The target was ragulator complex protein LAMTOR3-like, from Homosclerophorida.

Target sequence: MAEEVQEYFKLILPTIEGLEAIVVTDKDGIPIAKASSGSVPQLALKPAFLSTFAMASEQANKLGLSQNKSIICMYSGHQLVQFNYHPVVVSLIAQESANTGSLLAVENEIQRALAELRNAVEFS

Starting minibinder: MEIRRFEHDGRTYVEAFDDNGRPLFVAPEEWADRVEALAEAFPDYYIAVIPDEDGYHLIFYEP

Here is the predicted structure of the unmutated complex.
């Protein structure tokens, strides 16, 4: 499953201008699978950085802000876009100049692939 | 804390600023109290809440 997901991500990376990495982690930011183009800032791969925003989604939910679709962080020359697919978090790391709408649209490709994989094997 | 209100895309938004004029968050009016509480937990970020159909997106801006 991790190898299949990484291969799929390698196919997605070049289709989006400015997308530098796709990382799948648990809620604590520990990597499960990833694909990158080699130009990814090391801070963006740190579990503590990635888990900060997964925590924000949980805090928002506790405050009654349910139905979060994504978290986006604009930082030092880059963007992070996160989607929470319990029990995992998918993080897109991209250049600052990348089109955020295109990054959000990647969720549709990821969801379609995950849905097909779930039909073949259990995935949750 | 200072509050500015504005209309965008048929919805009323609240933007909050600290006493020095630094922006703290922007959110739909009906969510502002909850977003203020969220912003207190993440004081180093400016937070924008953007509605999208049946949910929302959170945007964090790092200074």

All structures and effects on binding described here came from computational prediction, not laboratory measurement.

## Mutant 1: F42A + H57Y + F60W

The starting design was the first baseline. Its F42 touched target T52 and A56, H57 met target K69, S70 and L104, and F60 lay against target F53, A56, I71 and C73.

The mutations likely made a far looser binder. No reliable complex emerged, so lost bulk at 42 and added bulk at 57 and 60 were all suspects.

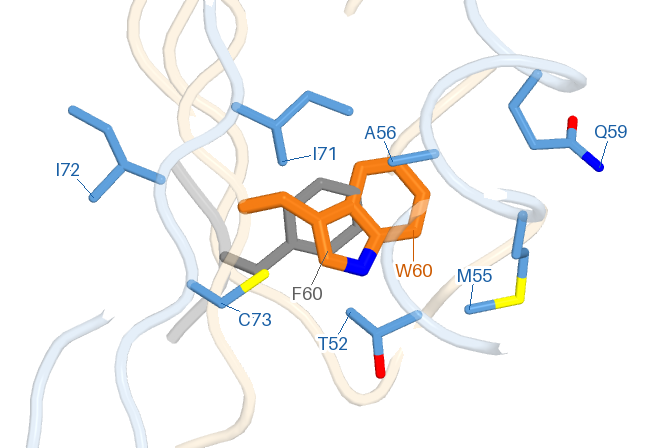
F60W, with the old side chain gray, the new one orange and target residues, including A56, I71 and C73, blue. Here and below, any dashes link polar atoms that lie close in one sampled model; the text goes by what most predictions agree on, which may be fewer bonds.

## Mutant 2: L38D + L58A + F60M

The binder's helix residue L38 touched target Q59, A60 and L63. L58 and F60, on a strand paired with the target's backbone, both touched target I71.

This mutant was predicted to bind far less avidly than the baseline. It found no convincing placement, perhaps because it shed hydrophobic surface and brought a charge to a largely nonpolar patch.

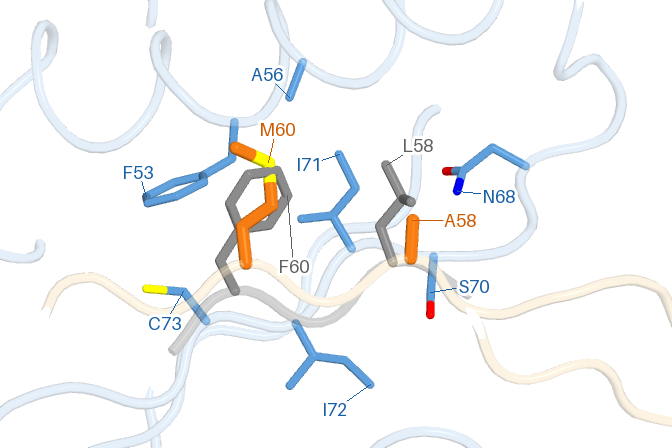
F60M and L58A, overlaid on the baseline's pose near target F53, A56 and I71.

## Mutant 3: R34Y + E40A

On the binder's helix, R34 lay along target L63, G64 and L65, hydrogen-bonding to the G64 backbone. E40 had no lasting target contact.

Predicted affinity fell sharply. With no dependable bound structure, the two effects could not be separated.

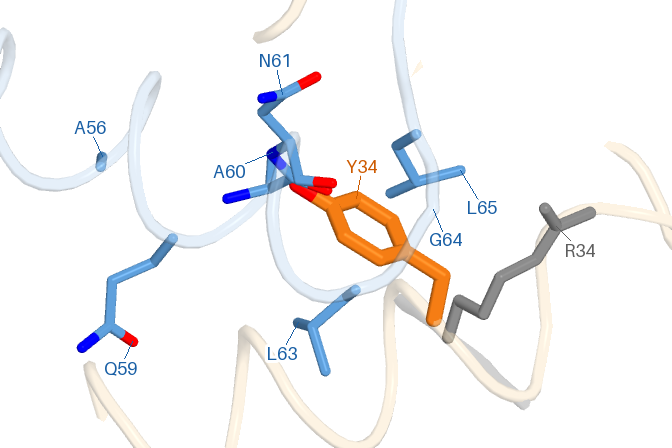
R34Y, overlaid on the baseline's pose near target Q59, A60 and L63.

## Mutant 4: Y13W + R34Y + Y56H

Binder Y13 made no consistent target contact, R34 lay along target L63 to L65, and Y56 rested on the target's L65 to N68 loop.

Together, the mutations strengthened modelled binding, and this became the baseline. Y34 hydrogen-bonded to the backbone of target A56 and leaned on Q59, A60 and L63. H56 hydrogen-bonded to target S66 and N68, while W13 stayed unengaged. Tyrosine plausibly suited the target's helix and histidine its polar loop, though R34Y's failure alongside E40A suggested that context mattered.

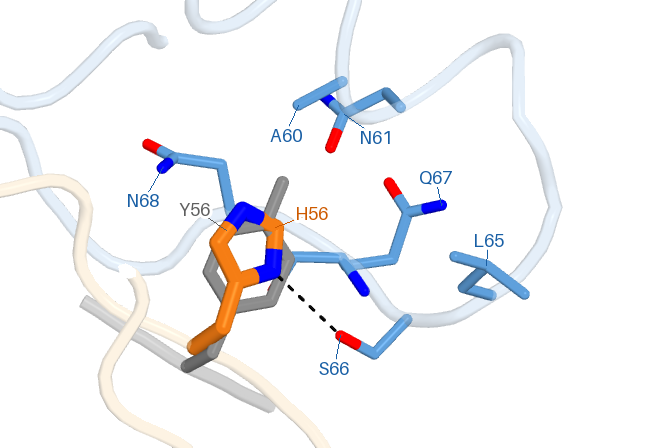
Y56H beside target S66, Q67 and N68.

## Mutant 5: W31F + D52T + H56Y

Binder W31 touched target A60 and L65, D52 formed a salt bridge with target K69, and H56 bonded to target S66 and N68.

Binding was predicted to go down. F31 kept only L65, T52 hardly reached K69, and Y56 lacked histidine's side-chain hydrogen bonds. These losses apparently outweighed a new bridge from binder D54 to K69.

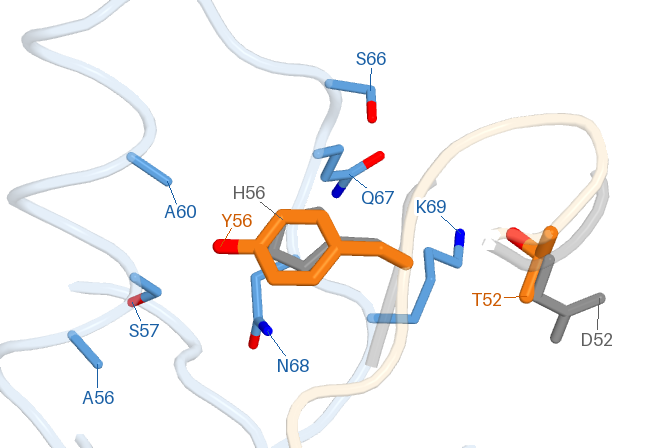
H56Y and D52T near target S66, N68 and K69.

## Mutant 6: D52S + I59K

Binder D52 paired with target K69, and the strand residue I59 rested on target I72.

The pair likely made a much looser binder. S52 lost the salt bridge, as did binder E53, although D54 gained one. K59 lay against target I72 and M74, probably poor company for a charge.

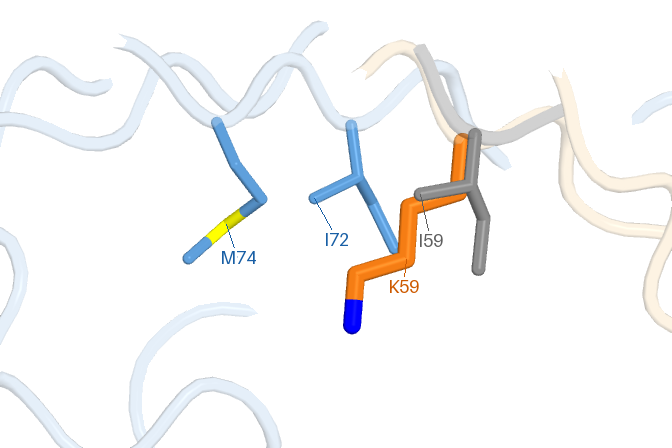
I59K beside target I72 and M74.

## Mutant 7: Y34I + G55A

Binder Y34 bonded to the backbone of target A56, while G55 only grazed target S66, Q67 and K69.

This mutant was expected to bind much less avidly. I34 sat against target L63 to L65, and A55 touched target Q67 and K69. Isoleucine has no hydroxyl to bond with A56, which may have contributed.

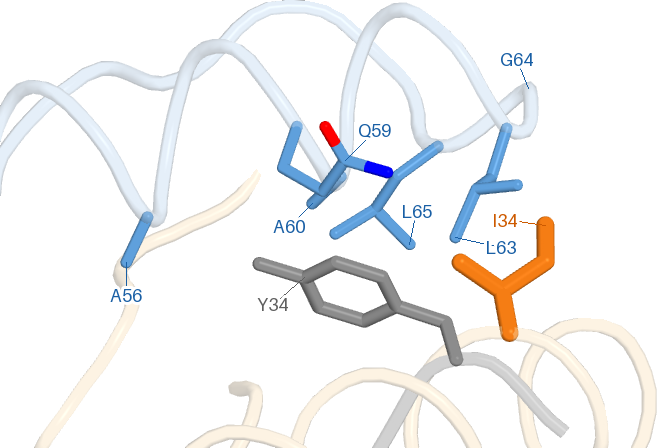
Y34I near target A56, L63 and L65.

## Mutant 8: Y34G + L38N + E53R

Binder Y34 covered target Q59, A60 and L63, L38 brushed target A56, and E53 formed a salt bridge with target K69.

Computed affinity dropped steeply. G34 scarcely touched L63, N38 set a polar group against A56, and R53 put a positive charge near K69. Each was a plausible cost.

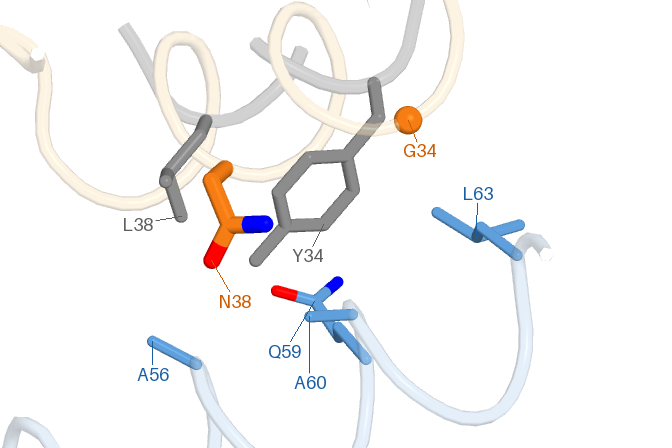
Y34G and L38N facing target A56, Q59, A60 and L63.

## Mutant 9: Y34L + D52E + E53R

Binder Y34 gripped the target's helix, while D52 and E53 both paired with target K69.

The mutations greatly weakened predicted binding. L34 kept similar packing without the hydrogen bond, E52 retained a salt bridge, and R53 lost contact. Packing and a single bridge were apparently no substitute for the fuller polar network.

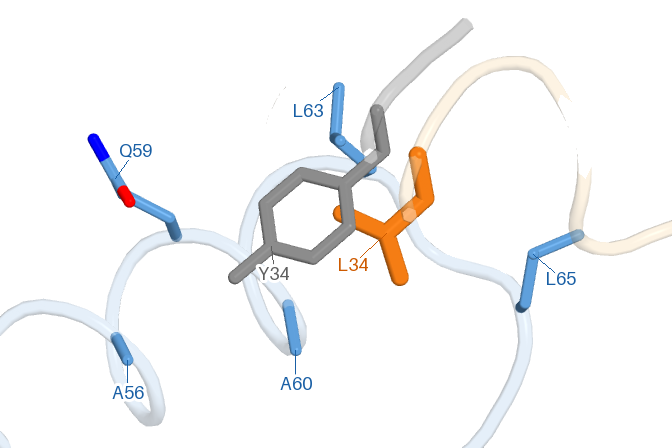
Y34L against target Q59, A60, L63 and L65.

## Mutant 10: A41F + Y61V

On the binder's helix, A41 had no regular target partner. On its strand, Y61 touched target M74.

Binding was predicted to go up, and both mutations joined the baseline. F41 reached target M55, while V61 still touched M74. The added hydrophobic contact was an appealing explanation, but neither mutation was tried alone.

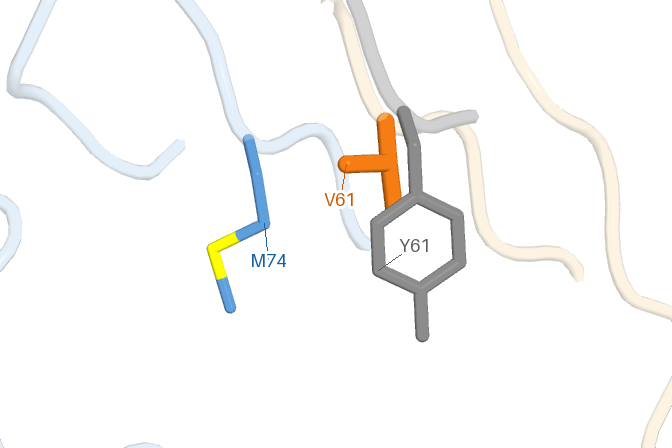
Y61V beside target M74.

## Mutant 11: F41I + D54Y

Binder F41 rested on target M55, and the loop residue D54 skimmed target S66 and Q67.

The result was likely a looser binder. I41 still touched M55, Y54 made only glancing contacts, and binder E53 lost its bridge to target K69. A smaller side chain at 41 or a less acidic loop could have been responsible.

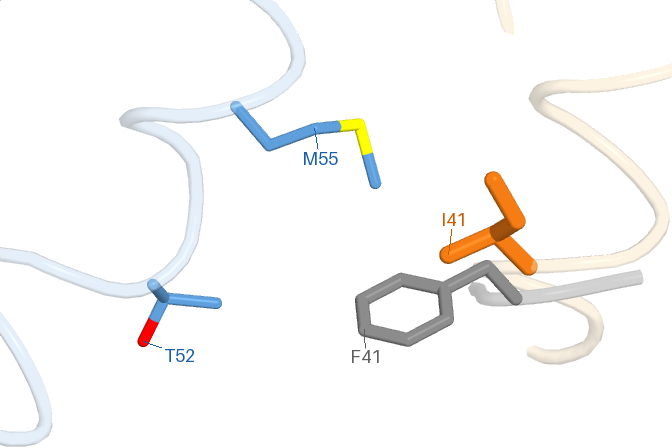
F41I near target T52 and M55.

## Mutant 12: G55H + H56Q

Binder G55 sat lightly against the target's loop, where H56 bonded to target S66 and N68.

This mutant was predicted to bind far less avidly, and it yielded no trustworthy complex. Crowding at 55 and altered hydrogen-bond geometry at 56 were possible causes.

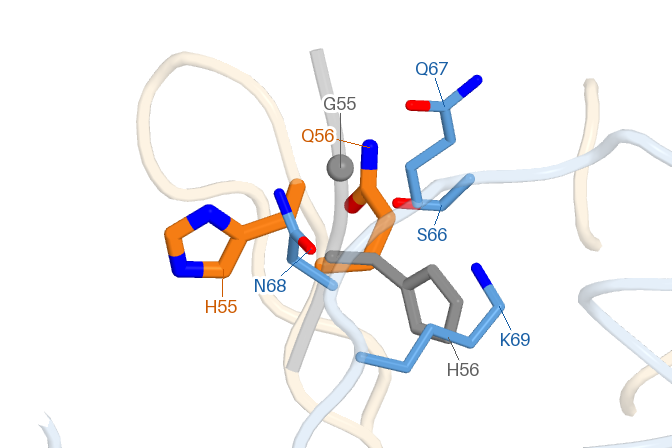
H56Q and G55H beside target S66 to K69.

## Mutant 13: F42L + I59V + E62L

Binder F42 touched target T52 and F53, and I59 touched target I72. E62 met target M74 and Y75 and hydrogen-bonded to S76.

Predicted affinity stayed about level, and the baseline was kept. L42 lost F53 and L62 lost the S76 bonds, while V59 held on to I72. The backbone pairing with M74 survived, so the lost contacts may have been dispensable.

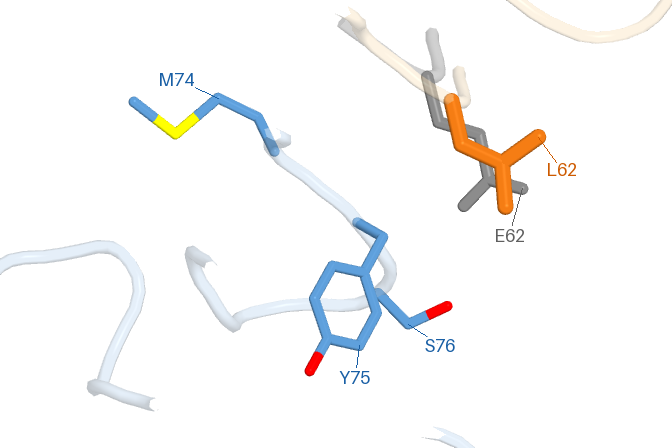
E62L beside target M74, Y75 and S76.

## Mutant 14: F42M + E53S + L58R

Binder F42 touched target T52 and F53, and E53 paired with target K69. L58 faced target A56 while its backbone bonded to S70 and I72.

The mutations severely weakened modelled binding, leaving no credible bound arrangement. A long, charged arginine probably fitted leucine's place badly, though removing the acid at 53 could also have hurt.

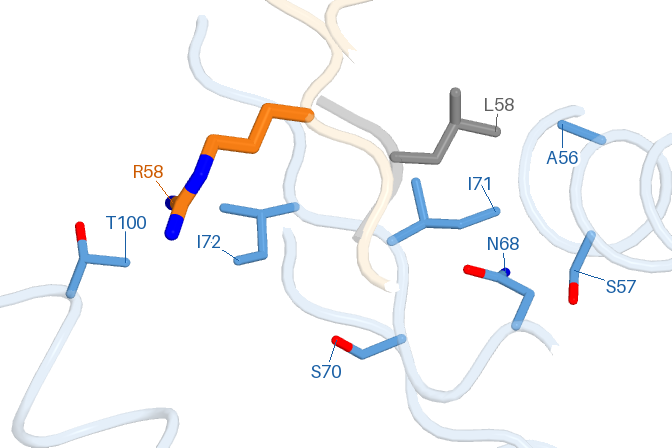
L58R near target A56, S70 and I72.

## Mutant 15: H56F + L58A

Binder H56 bonded to target S66 and N68, and L58 touched target A56.

Binding was predicted to go down a long way. Both positions kept their backbone pairing, but F56 lacked the side-chain hydrogen bonds and A58 no longer reached A56. Strand pairing alone seemed insufficient.

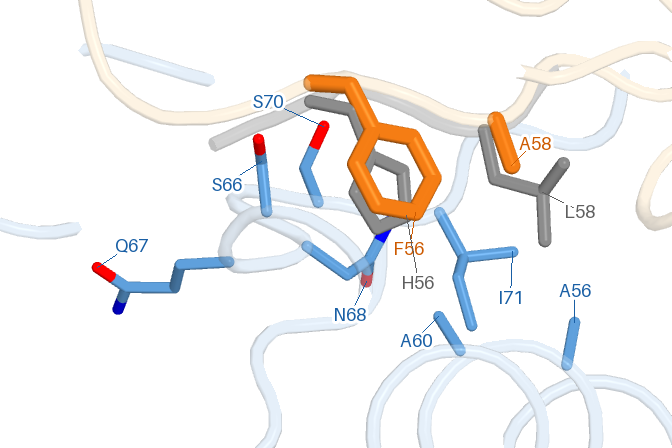
H56F and L58A near target A56, S66 and N68.

## Mutant 16: W31K + Y45V + L58H

Binder W31 touched target A60 and L65, Y45 touched target F53 and C73, and L58 met target A56.

Expected affinity plunged, and no bound position could be assigned with confidence. Shrinking or adding polarity to three packing residues probably eroded the hydrophobic face.

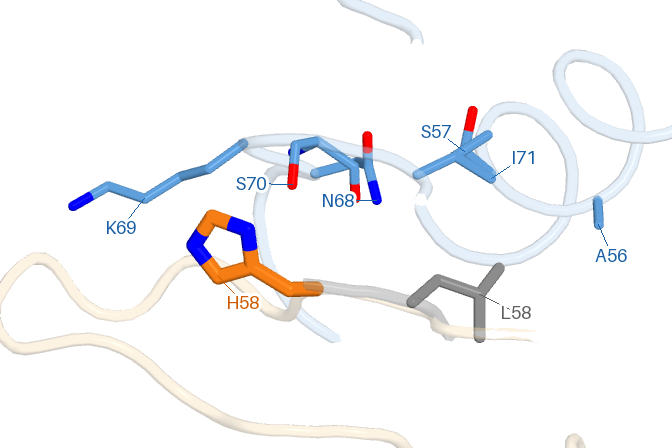
L58H, overlaid on the baseline's pose near target A56, S70 and I71.

## Mutant 17: W31E + G55A + L58I

Binder W31 covered target A60 and L65, G55 grazed the target's loop, and L58 reached target A56.

The mutations weakened predicted binding substantially. E31 traded packing for a hydrogen bond to target S66, A55 touched target Q67 and K69, and I58 missed A56. Binder E53 also lost its salt bridge. Reduced packing and a disturbed loop may both have mattered.

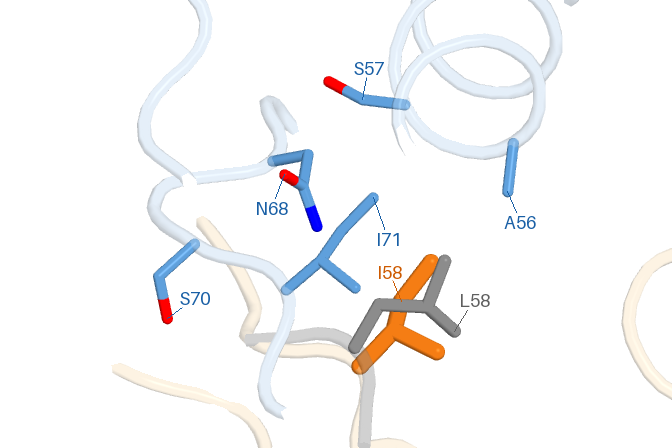
L58I near target A56, S70 and I71.

## What the predictions favored

The best design was mutant 10, carrying Y13W + R34Y + A41F + Y56H + Y61V. It was predicted to bind far better than the start, through a confidently modelled interface.

Final sequence: MEIRRFEHDGRTWVEAFDDNGRPLFVAPEEWADYVEALAEFFPDYYIAVIPDEDGHHLIFVEP

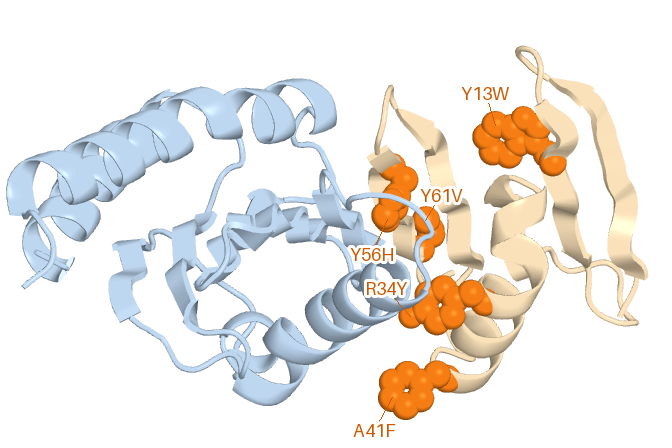
The final complex, with the target pale blue, the binder pale orange and the side chains that differ from the start as orange spheres.

The predictions favored a binder strand, residues 56 to 62, paired with the target's backbone from Q67 to M74. Along it, they preferred histidine at 56 for hydrogen bonds, leucine at 58 to reach target A56, and nonpolar side chains at 59 to 61, including F60.

Over the target's helix they favored aromatic bulk from binder W31, Y34, F41 and Y45, supported by L38, with Y34 adding a hydrogen bond. Acids at binder 52 and 53 complemented target K69, while positions 42, 59 and 62 tolerated a joint swap to aliphatic residues.

The changes to avoid appeared to be charges on the hydrophobic face, arginine near target K69, and replacements for binder G55 or L58. Because every mutant combined several mutations, each of these preferences remained an inference.